# Designing a minibinder against a frog THD domain-containing protein

The starting design is a 70-residue minibinder that lays its first helix across the strands of the target, a THD domain-containing protein from Neobatrachia. Its structures and binding outcomes are all predictions, with no measurements behind them.

Target sequence: MCSTATRGSRRNTLEWRSEDDVAFIQKMEQPMSTTLVAPRPGLYYIYCQVGFVGTDTHLLLLSQVLTWDEATNQNVSLILGTESVSAPPWRASLTLGGLVHLQGEQRLYVHVSHPQFVDYSEGKTFFGVIKIS

Starting design: DRTKEVIFDARGSLAIARRIARSLVALLREQEGYEAELRETPDEIRVTIRGLPGADGRVRARVFAVRPDD

This is the structural model for those sequences.
């Protein structure tokens, strides 16, 4: 019987591995596998690459970095990118980067349009958040 | 002078670290009032930023790899 639950790879919100990374000043928190938390307010550099690989014809790929806005109780897109692919087999790499002011305790997620095409190979899909001020 | 260093270590790939660091420098150059300088060593890449408010400091960049599906 096919399992009733397929987790992780088919969700539009990507899950991230925790790695040891000690910064003397600030440390991002990861309360859930999908979520990084900016513990202090400040200017942050956000960098996200999502690799995609597939064989379907003519798709519009999208990835974005979202935050939860508690004032409006909804997700807000901080950085968004798209790329069209047409000729199979295809590969794409959506690279997003930006300087963003964040509030303390602000949650960050990465959302994609086609989680089934995400490239899980080493070095293809990664997410970084650095407090620079 | 207010100086911040951002350190990208090469645990995964030096090429990835370089791209991330160069993108940061480019973004900072588009902001008024900031100066940014990139330096490479075999083990890491550093971006030195001047003009930021707050205390001087050093932060190590943290990059998260996607979690493989179970």
């Amino acid at each position: 019987m096919c399992s009733t639950a397929t987790r992780g790879s088919r969700r539009n919100t990507l899950e991230w591995r925790s790695e040891d990374d000690v910064a003397f000043i600030q440390k991002m928190e990861q309360p859930m596998s999908t979520t990084l938390v900016a513990p202090r307010p400040g200017l942050y550099y956000i960098y996200c690459q999502v690799g995609f690989v597939g064989t379907d014809t003519h798709l519009l790929l999208l990835s974005q970095v979202l935050t939860w806005d508690e004032a409006t109780n909804q997700n807000v897109s901080l950085i968004l990118g798209t790329e069209s692919v047409s000729a199979p087999p295809w590969r794409a790499s959506l690279t997003l980067g930006g300087l963003v002011h964040l509030q303390g305790e602000q949650r960050l997620y990465v959302h994609v349009s086609h989680p089934q095409f995400v490239d899980y190979s080493e070095g293809k899909t990664f997410f970084g958040v650095i407090k620079i001020s | 002078d207010r100086t911040k260093e951002v350190i990208f270590d090469a645990r995964g790939s030096l090429a990835i670290a370089r791209r991330i660091a160069r993108s940061l420098v480019a973004l900072l150059r588009e902001q008024e009032g900031y100066e940014a300088e990139l330096r490479e060593t075999p083990d890491e890449i550093r971006v030195t930023i001047r003009g930021l408010p707050g205390a001087d400091g050093r932060v190590r960049a943290r990059v998260f790899a996607v979690r493989p599906d179970d």

On the binder's helix, Ile16, Ile20, Leu24, Leu27 and Leu28 cover a patch that includes target Tyr45, Tyr47, Leu99 and Phe126. The binder's strands rest against target Ile130 and Ile132, while its tail, a loop in this model, forms backbone hydrogen bonds with target Glu15, Arg17, Thr125 and Phe127. Each trial makes replacements in the best binder so far, called the parent.

Trial 1. Leu14 to Arg and Val63 to Ile improve predicted binding, and both are carried forward. Helix position 14 has no lasting target contact either way. In the tail, Ile63 lies against target Phe126 as valine did. Its extra carbon may cover the ring better, but neither replacement is tested alone.

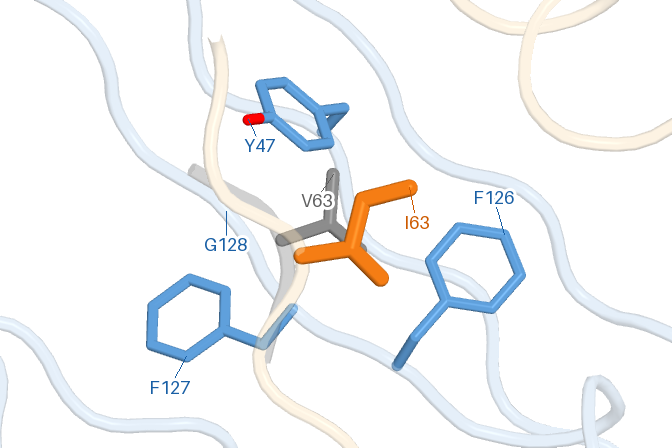
Val63 to Ile near target Tyr47 and Phe126, with the old side chain gray, the new one orange and target residues blue. The close-ups each come from a single predicted structure, whose polar contacts are dashed; the discussion ignores those that don't recur across predictions.

Trial 2. With Val6 to Ala and Leu24 to Ile, predicted binding is greatly reduced, and the parent stays. Val6, on the first strand, only grazed target Ile130 and Ile132, while Leu24 lay against target Tyr45. The variant cannot be placed reliably, so any explanation is tentative: isoleucine branches next to the backbone and may fit this helix position poorly.

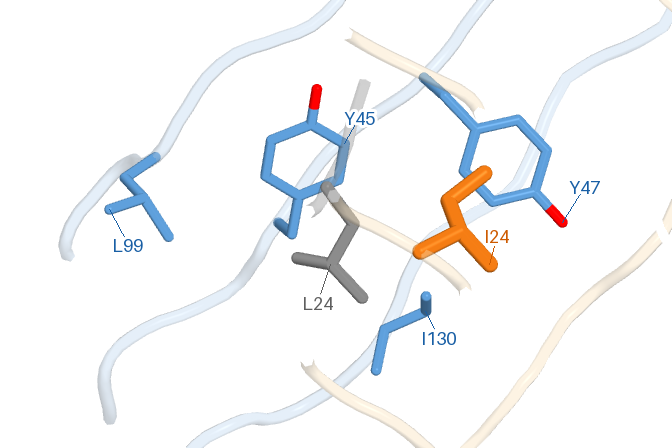
Leu24 to Ile near target Tyr45, Tyr47, Leu99 and Ile130.

Trial 3. Ser23 to Asp and Val66 to Ala improve predicted binding, giving a new parent. On the helix, Asp23 gives up serine's hydrogen bond to target Tyr45. Ala66 keeps valine's contacts with target Trp16, Tyr120 and Thr125. Binder Arg62 gains a salt bridge to target Glu19, and binder Asp69 reaches target Ser9 and Arg11. A smaller residue at 66 may let the tail settle closer.

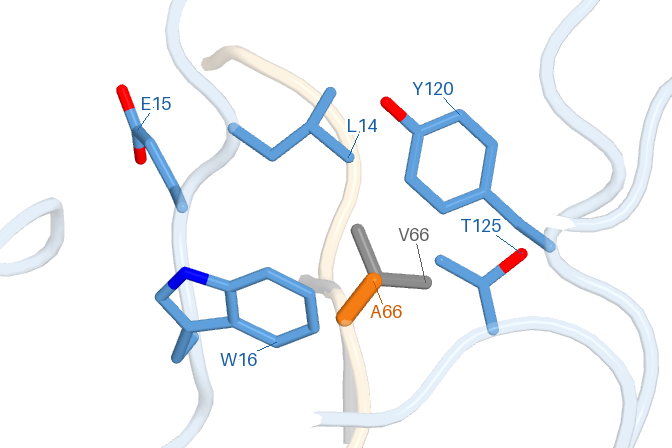
Val66 to Ala near target Trp16, Tyr120 and Thr125.

Trial 4. Phe64 to Val and Ala66 to Val reduce predicted binding and are dropped. Tail position 64 trades contact with target Leu36 for target Trp16 and Phe127, position 66 keeps its partners, and the Arg62 salt bridge goes. Valine may be too short at 64, too bulky at 66, or both.

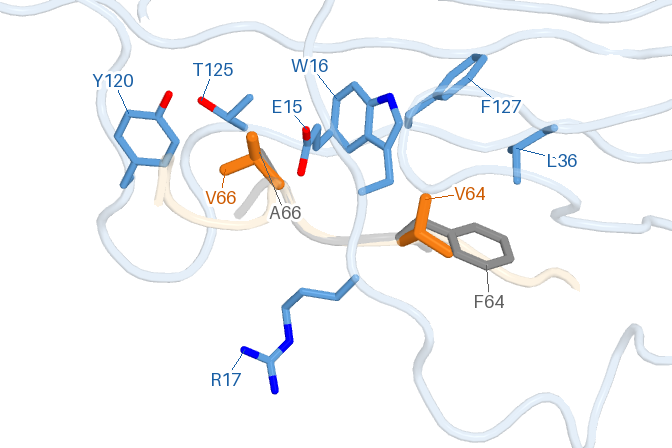
Phe64 to Val and Ala66 to Val near target Trp16, Leu36, Tyr120 and Phe127.

Trial 5. After Leu28 to Gly and Arg67 to Gln, predicted binding is essentially unchanged, so the parent is kept. Gly28 loses the helix's contact with target Leu99, which binder Glu32 now touches. Gln67 loses the salt bridge to target Glu15 but retains the backbone bond and packing against target Glu15, Trp16 and Arg17. Neither original side chain seems essential.

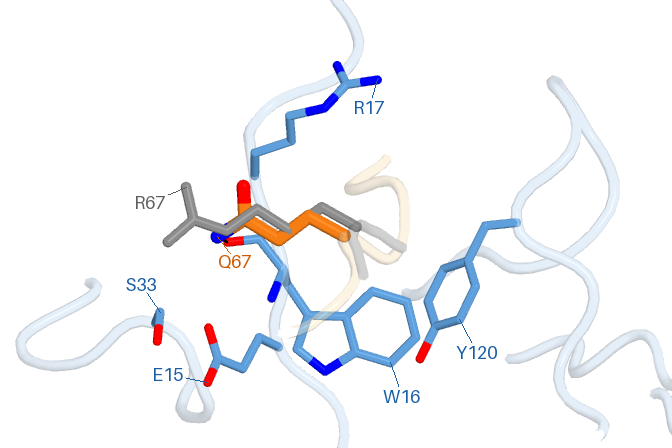
Arg67 to Gln near target Glu15, Trp16 and Arg17.

Trial 6. Phe64 to Arg with Arg67 to Leu reduces predicted binding, and neither is retained. Arg64 still touches target Leu36 and adds a hydrogen bond to target Gln30, while Leu67 cannot form the salt bridge to target Glu15. The binder also shifts. Since that bridge was dispensable in trial 5, a charge beside nonpolar Leu36 is the likelier problem.

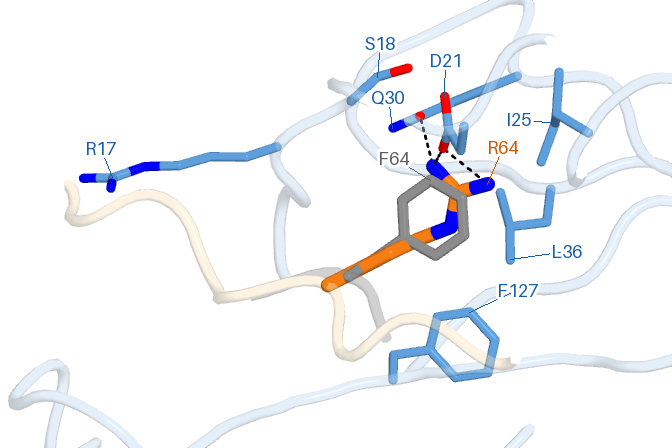
Phe64 to Arg near target Gln30, Leu36 and Phe127.

Trial 7. Val6 to Tyr and Phe64 to Met leave predicted binding sharply reduced, so both are discarded. Tyr6 adds hydrogen bonds to the backbone of target Lys131 and Ile132. Met64 keeps target Leu36 and also reaches Trp16, Arg17 and Ser18. The tail's links to target Glu19 and Ser9 weaken, but the contacts do not explain so large a fall.

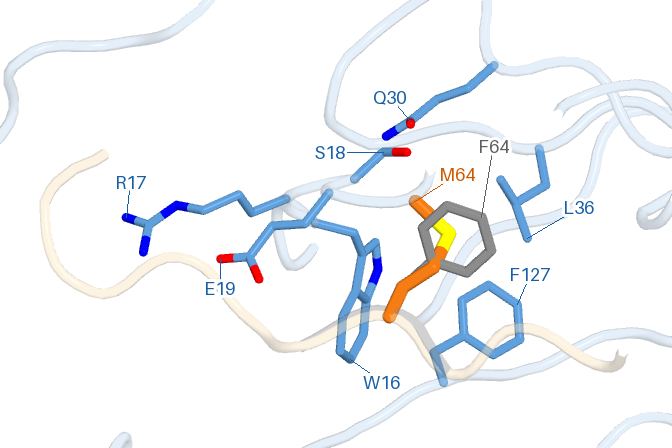
Phe64 to Met near target Trp16, Arg17, Ser18 and Leu36.

Trial 8. With Leu27 to Tyr and Leu52 to Gln, predicted binding is again much reduced, and the parent stands. Tyr27 meets the same target residues as leucine: Tyr45, Gly98 and Leu99. Polar Gln52, in a loop, only brushes target Ile132, where leucine packed. Binder Ile20 loses target Tyr45, suggesting that the larger ring displaces the helix.

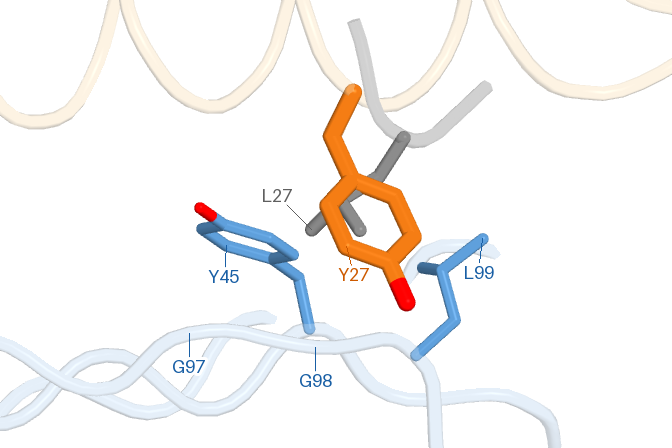
Leu27 to Tyr near target Tyr45, Gly98 and Leu99.

Trial 9. Ile16 to Trp and Leu24 to Tyr greatly reduce predicted binding and are set aside. Ile16 sat against target Gly123 and Phe126, and Leu24 against target Tyr45 and Ile132. No dependable arrangement emerges for the variant. Large rings on this helix face may prevent a close fit.

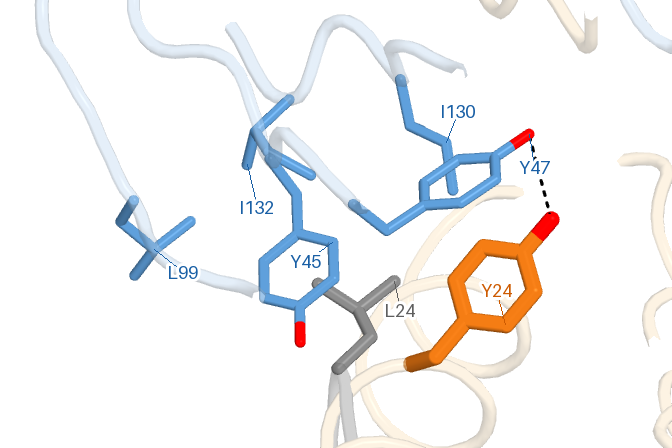
Leu24 to Tyr near target Tyr45, Leu99 and Ile132.

Trial 10. Phe64 to Arg and Ala66 to Val, now paired, reduce predicted binding, leaving the parent in place. Arg64 keeps phenylalanine's contacts, but Val66 lacks the backbone bond to target Thr125. Valine formed that bond in earlier designs, so the combination may be unsettling the tail.

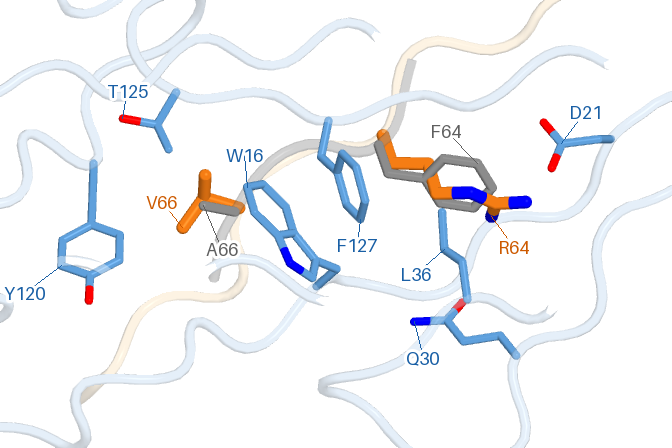
Phe64 to Arg and Ala66 to Val near target Trp16, Leu36, Tyr120 and Thr125.

Trial 11. For Leu24 to Phe and Ala65 to Asn, predicted binding is reduced, and neither goes forward. Phe24 adds target Leu99 to leucine's packing partners but loses its backbone bond to target Tyr45. In the tail, Asn65 makes only the backbone bond to target Arg17 that alanine made. Extra bulk at 24 may again disturb the helix.

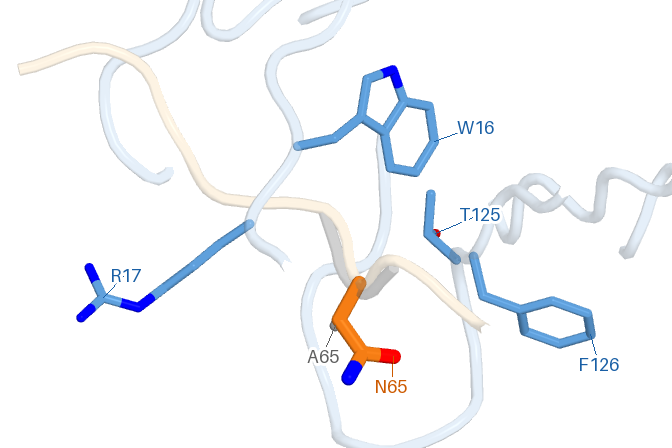
Ala65 to Asn near target Trp16 and Arg17.

Trial 12. Leu52 to Arg and Arg67 to Asp reduce predicted binding and are rejected. Arg52 leaves target Ile132, and the binder shifts. Asp67 keeps its backbone bond to target Glu15 but loses the salt bridge and packing. A short acidic side chain probably covers little surface here and may repel the glutamate.

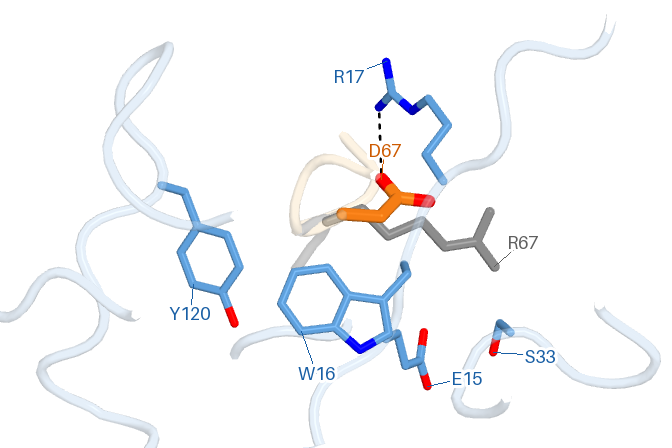
Arg67 to Asp near target Glu15, Trp16 and Arg17.

Trial 13. Ile49 to Leu and Arg62 to Gln leave predicted binding about the same, so the parent continues. Position 49, on the third strand, just skims target Ile132 in both forms. Gln62 exchanges the salt bridge to target Glu19 for a hydrogen bond to the backbone of target Met28. Losing that bridge therefore seems insufficient to explain the earlier declines.

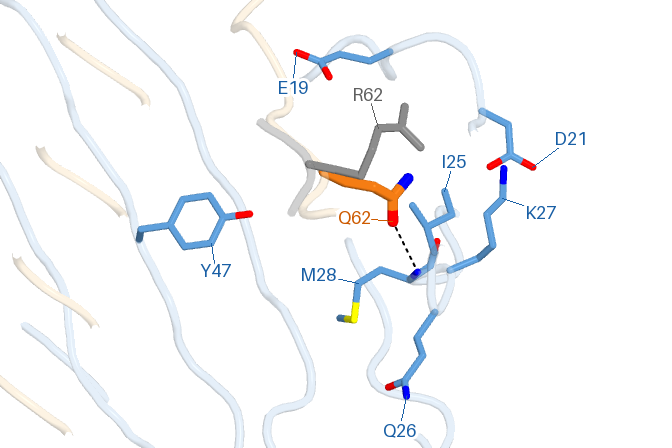
Arg62 to Gln near target Glu19, Met28 and Tyr47.

Trial 14. Arg62 to His together with Ala66 to Lys reduces predicted binding, and the pair is dropped. His62 touches target Phe24 instead of Glu19. Lys66 adds target Leu14, but neighboring binder Arg67 loses its salt bridge and its contact with target Trp16. A long side chain at 66 may crowd the tail.

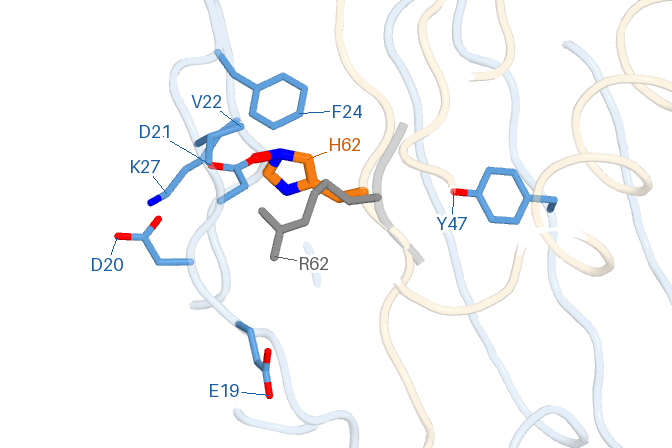
Arg62 to His near target Glu19, Phe24 and Tyr47.

Trial 15. With Thr41 to Ser and Phe64 to Leu, predicted binding is improved, and this variant becomes the parent. Position 41, on the second strand, has no persistent target contact before or after. Leu64 keeps target Leu36 and the backbone bond to target Phe127, and adds target Trp16. Methionine also reached both side chains, so leucine's shape may matter, though Ser41 could contribute.

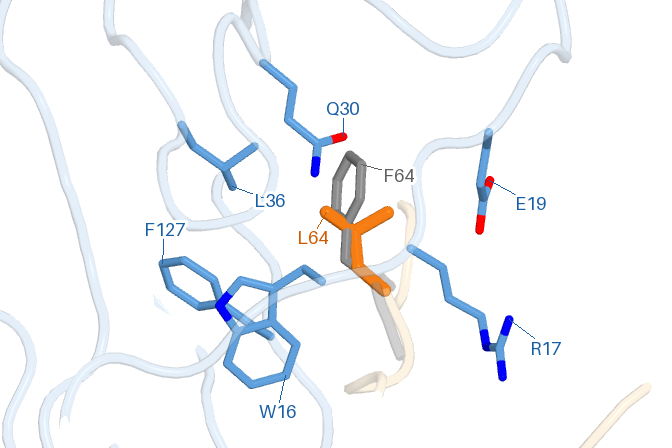
Phe64 to Leu near target Trp16, Leu36 and Phe127.

Trial 16. Arg19 to Lys and Leu24 to Lys severely reduce predicted binding, and the parent remains. On the helix, Arg19 hydrogen-bonded to target Gln49, while Leu24 nestled against target Tyr45 and Ile132. The variant's position is uncertain, but burying a charge in that nonpolar patch is plausibly costly.

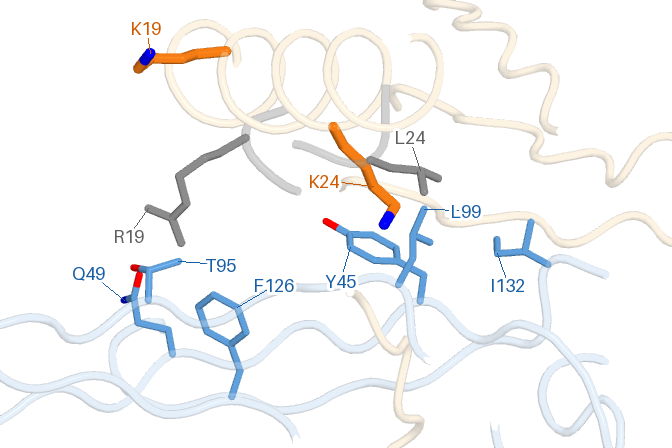
Leu24 to Lys and Arg19 to Lys, laid onto the parent's pose, near target Tyr45, Gln49 and Ile132.

Trial 17. Ile20 to Ala and Ala65 to Leu reduce predicted binding and are not kept. Ala20 still touches target Tyr47 but no longer packs against Tyr45 or Phe126. Leu65 adds packing against target Arg17, while the binder's first strand loses contacts with target Ile130 and Ile132. Shrinking position 20 probably leaves a gap beneath the helix.

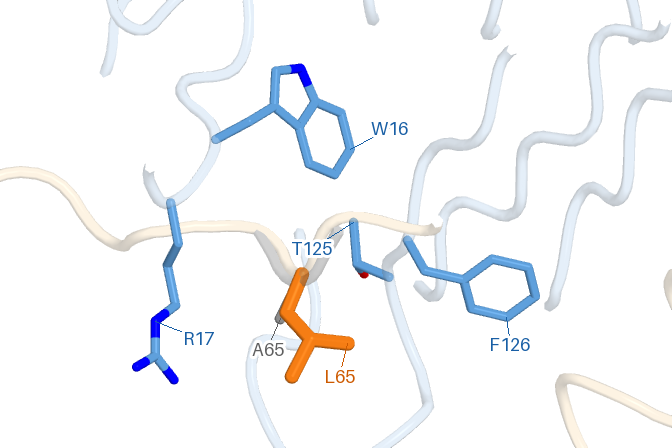
Ala65 to Leu near target Trp16 and Arg17.

The best design comes from trial 15 and carries Arg14, Asp23, Ser41, Ile63, Leu64 and Ala66. Its predicted binding is greatly improved over the start, and its interface is modelled with confidence.

Final design: DRTKEVIFDARGSRAIARRIARDLVALLREQEGYEAELRESPDEIRVTIRGLPGADGRVRARILAARPDD

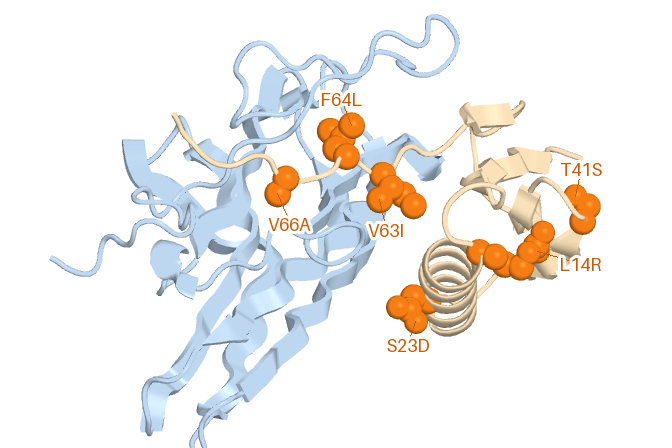
The final complex, with the target pale blue, the binder pale orange and side chains that differ from the start as orange spheres.

The predictions favor a helix with medium-sized aliphatic residues at binder positions 16, 20, 24 and 27, covering target Tyr45, Tyr47, Leu99 and Phe126, with Leu52 against target Ile132. They also favor a tail that pairs its backbone with the target, placing Ile63 on target Phe126, Leu64 against target Trp16 and Leu36, and small alanines at 65 and 66. Glutamine appears tolerated at 62 and 67, so those salt bridges look optional.

Because every replacement was tested with another, single-position preferences remain inferences. The predictions argue against replacing Leu24 or Val6, putting large rings on the helix's contact face, shrinking Ile20, making position 52 polar, or placing a charge at 64 or an acid at 67.